User: A phenylalanine sits in a loop near the end of my target, rRNA small subunit methyltransferase H from Gammaproteobacteria. How does this 86-residue minibinder meet it?

Target: MMENYKHTTVLLDEAVNGLNIRPDGIYIDGTFGRGGHSRLILSRLGAEGRLLAIDRDPQAIAVAQTIDDPRFSIVHGPFSQLAEYVGERNLTGKIDGILLESRRLFPAA

Starting binder: DEEELKIIERTLIYAKKLLRFFKEDLGVRANIIFFFHYIDPSGEERTLLVIESKGKTHLKLSDPKMVKELKERYGDEYEITQLPPQ

The two are predicted to dock like this:
Amino acid sequence: MMENYKHTTVLLDEAVNGLNIRPDGIYIDGTFGRGGHSRLILSRLGAEGRLLAIDRDPQAIAVAQTIDDPRFSIVHGPFSQLAEYVGERNLTGKIDGILLESRRLFPAA
Amino acid sequence: DEEELKIIERTLIYAKKLLRFFKEDLGVRANIIFFFHYIDPSGEERTLLVIESKGKTHLKLSDPKMVKELKERYGDEYEITQLPPQ
């Protein structure tokens, strides 16, 4: 139980460090989940930074709605529509980094 | 361990397709991070982290046997290291 928390935190740091967050950058969290990556990304952003999160799970959206931060927004929908979400927001060509977490991408036999 | 290698190889093919889409269709210009979780043949949870930065791809893996295997097979194509121990 305690080891799960520590594993998650170290893996979150490794993933977010790889984004090389710029304080004024625009980032996408392609799988919001419970907000671990998103909250860490937000902690690295300055006032002009922006984070767009995506999740299809309504429970994830409910968690995201508890984030009261003007730099953050979330889309309820499938990741496969990412180009539409980005285009609707005039963000095409303006994204500084994307993080995508996938579990069992190539599922069980 | 050959089955685990094939899981990783298929994941990398998918990651390259996504990378092309992100760069060409969305115009993403900086860092792209894929964080893949899988179950190895022994039932252990493993992680593959794929970092694309400045035209270079860095792979970080939780399974030290796969770090060794991938360095032997793909070390000229990727920078390959182990994720920090937990």

Reply: The binder's first helix lies against that residue, target F106, while its first strand pairs with the target strand around I98 to S102. All structures and binding outcomes here come from prediction, not measurement.

User: The first trial changes the binder from R to V at position 10, L to V at position 26 and I to L at position 32. What happens?

Reply: Computed binding holds level, so the start stays. Binder V10 gives up target F106, V26 keeps the leucine's contacts, and L32 rests more fully on target I98.

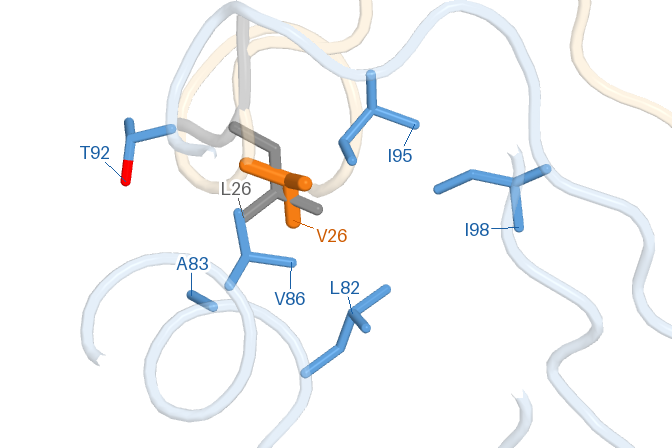
L to V at position 26 beside target L82, A83 and V86, with the old side chain gray, the new orange and the target blue. Here and below, any dashes link polar atoms that lie close in one sampled model; a bond that most other predictions lack is treated as absent in the text.

User: What about K to W at position 60 and Q to Y at position 86?

Reply: The pair is predicted to impair binding and is dropped. A salt bridge to target E14 and a hydrogen bond to target H7 disappear, and either loss may matter.

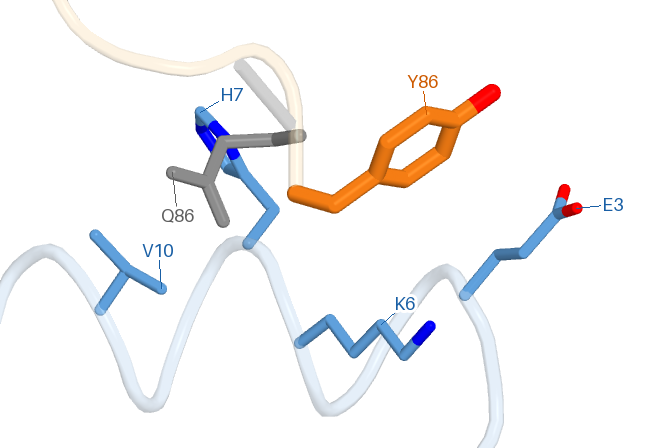
Q to Y at position 86, near target K6 and H7.

User: And T to I at position 11 with I to V at position 33?

Reply: This scores above the start and becomes the best design so far. Both positions keep their partners, and binder I7 joins in at target F106. Nonpolar isoleucine may suit that ring, and valine may fit better beside target A15 and G18, but their effects cannot be separated.

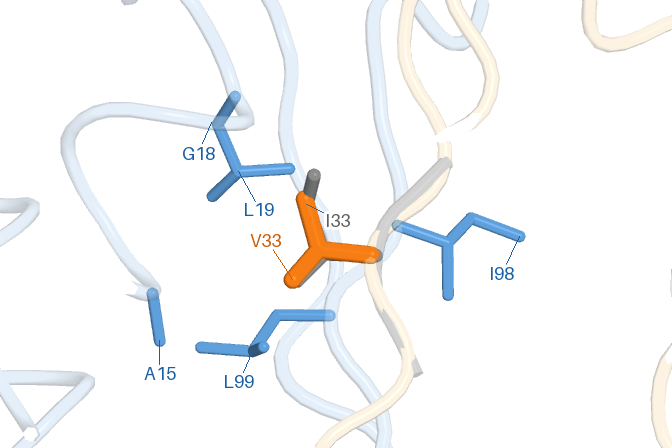
I to V at position 33, among target A15, G18, L19 and L99.

User: I to V at position 11 and V to S at position 28?

Reply: The prediction hardly moves, and neither is kept. Binder V11 still meets target F106, while S28 lets go of target I95 and I98.

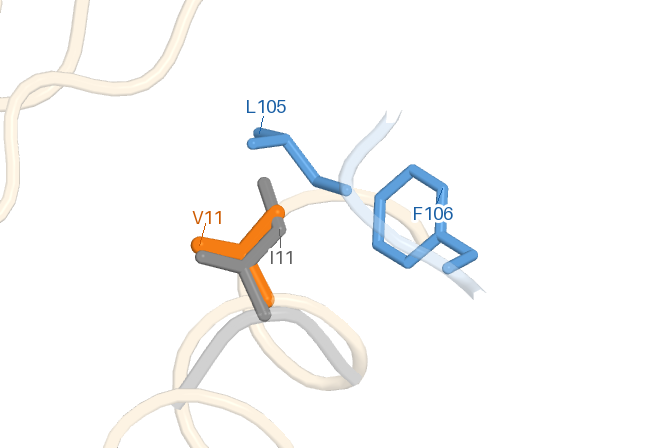
I to V at position 11, beside target L105 and F106.

User: What does L to K at position 83 do alone?

Reply: Computed binding goes up, and the mutation is carried forward. Local contacts do not explain why: the lysine loses target L11, and binder K60 loses its salt bridge. New hydrogen bonds from binder R10 to the backbone of target P107, A108 and A109 may contribute.

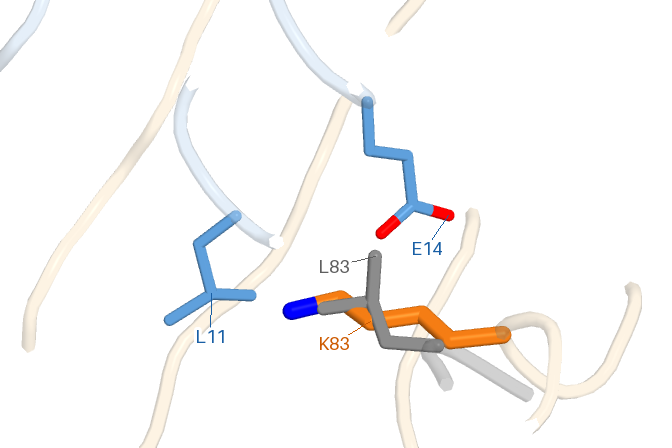
L to K at position 83, near target L11 and E14.

User: R to I at position 10 with R to N at position 29?

Reply: That scores below the best design so far and is set aside. Binder I10 cannot make those hydrogen bonds, and N29 loses the arginine's contacts, including a salt bridge to target D96. Either mutation could be responsible.

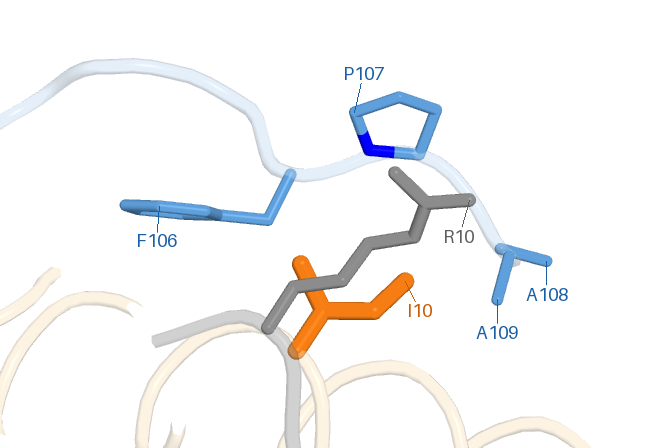
R to I at position 10, beside target F106 through A109.

User: How about A to G at position 30, F to I at position 35 and K to L at position 83?

Reply: Together they are computed to be favorable, giving a new best design so far. Binder I35 keeps the ring's partners and adds target L99, perhaps because a branched side chain suits this strand. The restored L83 regains target L11, and binder K60 again pairs with target E14, while G30 only grazes the target. No single mutation can take the credit.

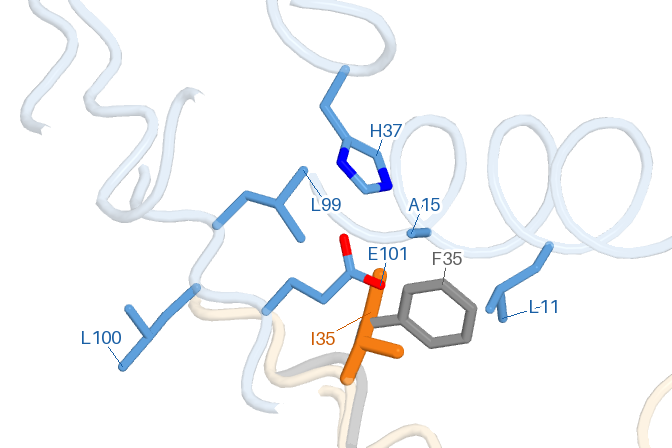
F to I at position 35, among target L11, A15, H37 and L99.

User: F to L at position 34, K to R at position 71 and P to I at position 85?

Reply: This trial scores about level and is not adopted. Binder L34 still covers target L100, I85 reaches target H7, and position 71 stays outside the interface.

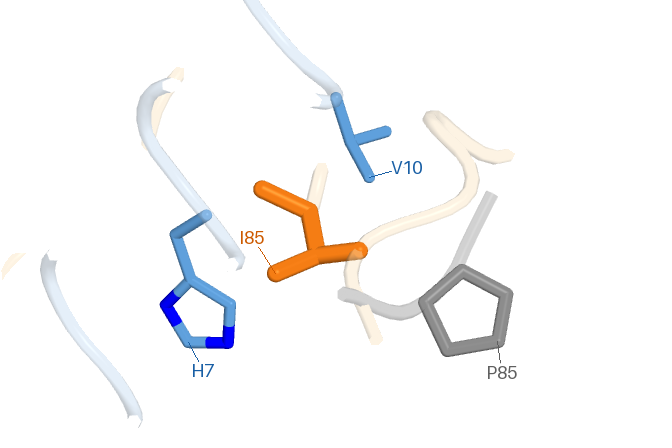
P to I at position 85, near target H7 and V10.

User: R to V at position 10, F to S at position 36 and I to L at position 51?

Reply: Predicted binding is much the same, so none is retained. Binder S36 loosens the contact with target S102, but F34 picks it up. Position 10 is already marginal in this design, and L51 still meets target G18.

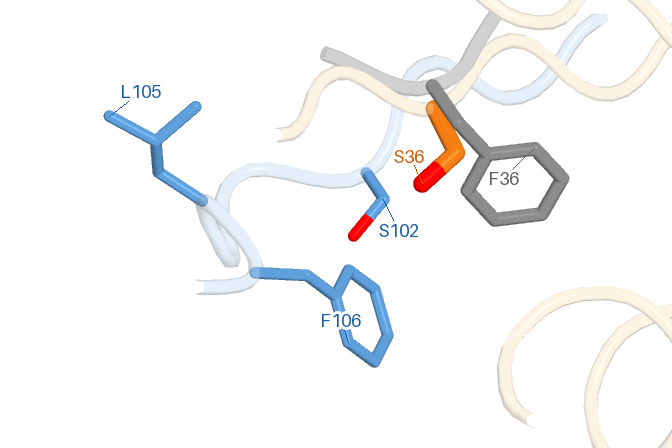
F to S at position 36, beside target S102 and F106.

User: What follows from L to F at position 18, I to V at position 32 and L to V at position 49?

Reply: They are computed to be neutral, and the design stands. Binder F18 gains target F79, possibly offsetting V49's retreat from target E14 and A15. Position 32 only brushes target I98 either way.

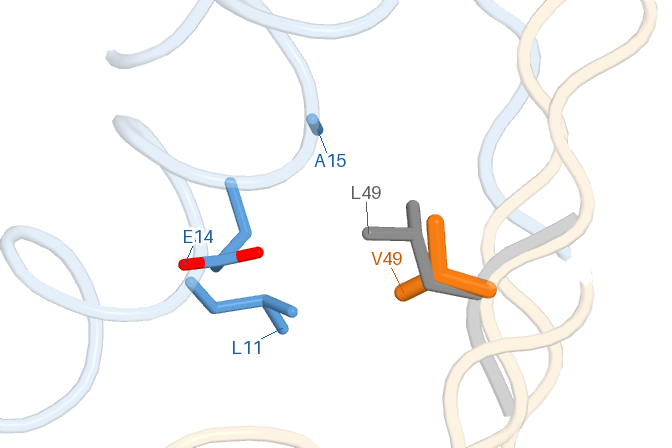
L to V at position 49, near target L11, E14 and A15.

User: D to E at position 25 and L to A at position 83?

Reply: Computed binding stays steady, and both are left behind. Either acid merely skims target T92. Alanine sheds most of the leucine's contact with target L11 and E14, suggesting that this packing is dispensable.

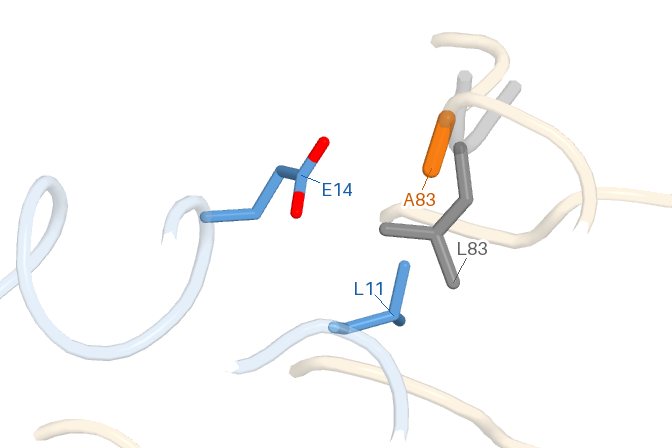
L to A at position 83, beside target L11 and E14.

User: And I to W at position 35 by itself?

Reply: It scores alongside the best design so far, so isoleucine stays. Tryptophan trades target L99 for L12 and preserves the backbone pairing, so there appears to be room for bulk.

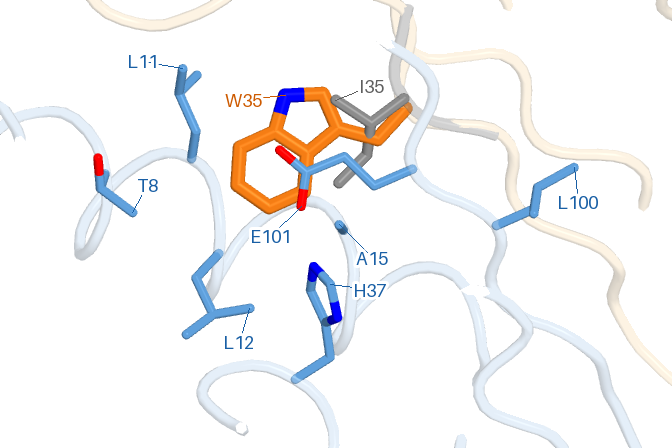
I to W at position 35, among target L11, L12, A15 and H37.

User: H to K at position 37?

Reply: No clear change in binding is predicted, and histidine remains. Lysine forms a salt bridge with target E101, perhaps compensating for the lost hydrogen bonds to target E101 and S102 and the lost contact with target R103.

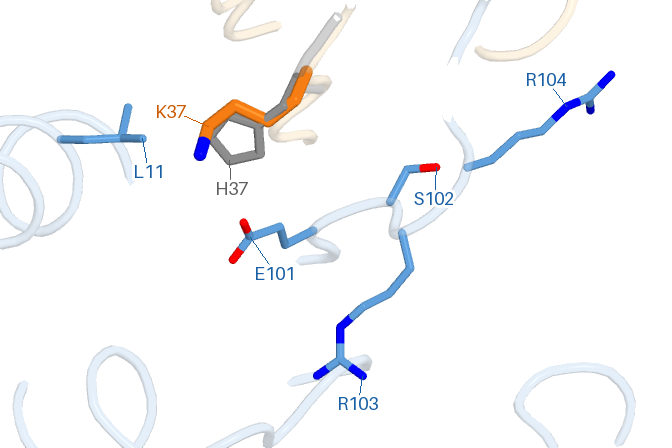
H to K at position 37, near target E101, S102 and R103.

User: Q to F at position 86?

Reply: Computed binding is essentially unchanged, so glutamine is kept. The ring holds on to target H7 and adds target V10, without evident benefit.

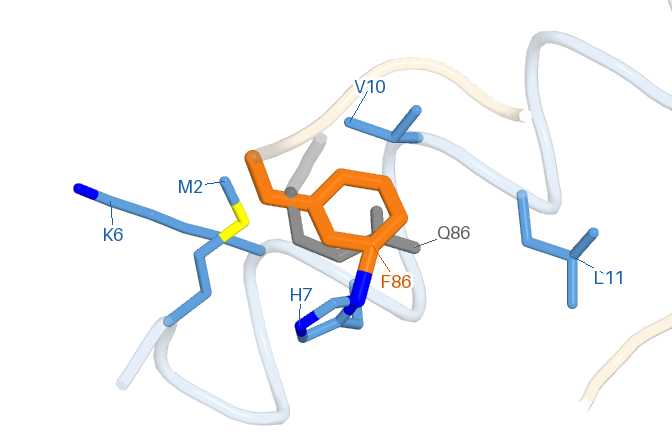
Q to F at position 86, beside target H7 and V10.

User: What about I to Y at position 11, V to F at position 33 and E to M at position 45?

Reply: Computed binding goes down, and the set is discarded. Binder Y11 still meets target F106, and position 45 stays clear of the target. F33 exchanges target L19 for E14, which binder L49 loses. Crowding by the ring is plausible, though this trial does not isolate it.

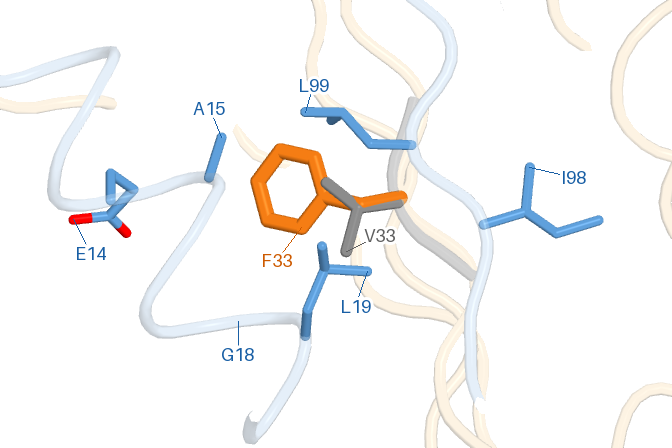
V to F at position 33, among target E14, A15, G18 and L19.

User: L to V at position 26, I to L at position 51 and P to M at position 85?

Reply: The prediction is a near tie, so nothing carries forward. Binder V26 and L51 keep the same partners, and M85, like proline, scarcely reaches target V10.

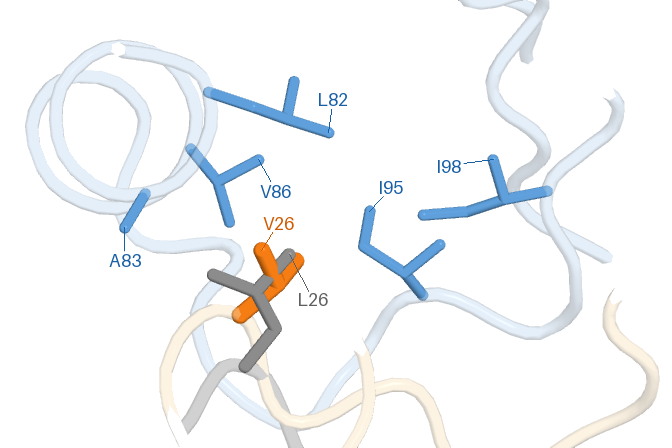
L to V at position 26, near target L82, A83 and V86.

User: Which design is best overall, and what does this target want?

Reply: The best combines T to I at position 11, A to G at position 30, I to V at position 33 and F to I at position 35. It scores far above the start, with a confidently predicted interface.

Best design: DEEELKIIERILIYAKKLLRFFKEDLGVRGNIVFIFHYIDPSGEERTLLVIESKGKTHLKLSDPKMVKELKERYGDEYEITQLPPQ

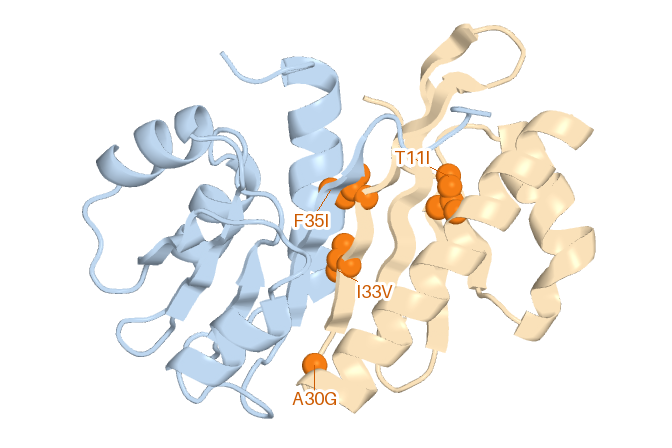
The whole complex, with the target pale blue, the binder pale orange and side chains that differ from the start as orange spheres.

The predictions favor a binder strand, positions 31 to 37, whose backbone pairs with target I98, L100 and S102. Along it, they favor a compact nonpolar residue at 33, a hydrophobic one at 35, where isoleucine and tryptophan both serve, and a polar or positive partner for target E101 at 37. Around it, binder I7 and I11 cover target F106, while F22 and L26 cover the nonpolar patch around target L82. Binder R29 and K60 supply positive charges for target D96 and E14.

The things to avoid appear to be a large ring at 33 and removal of those two charges, though each warning comes from combined mutations. Extra packing at binder positions 85 and 86 brings no predicted gain.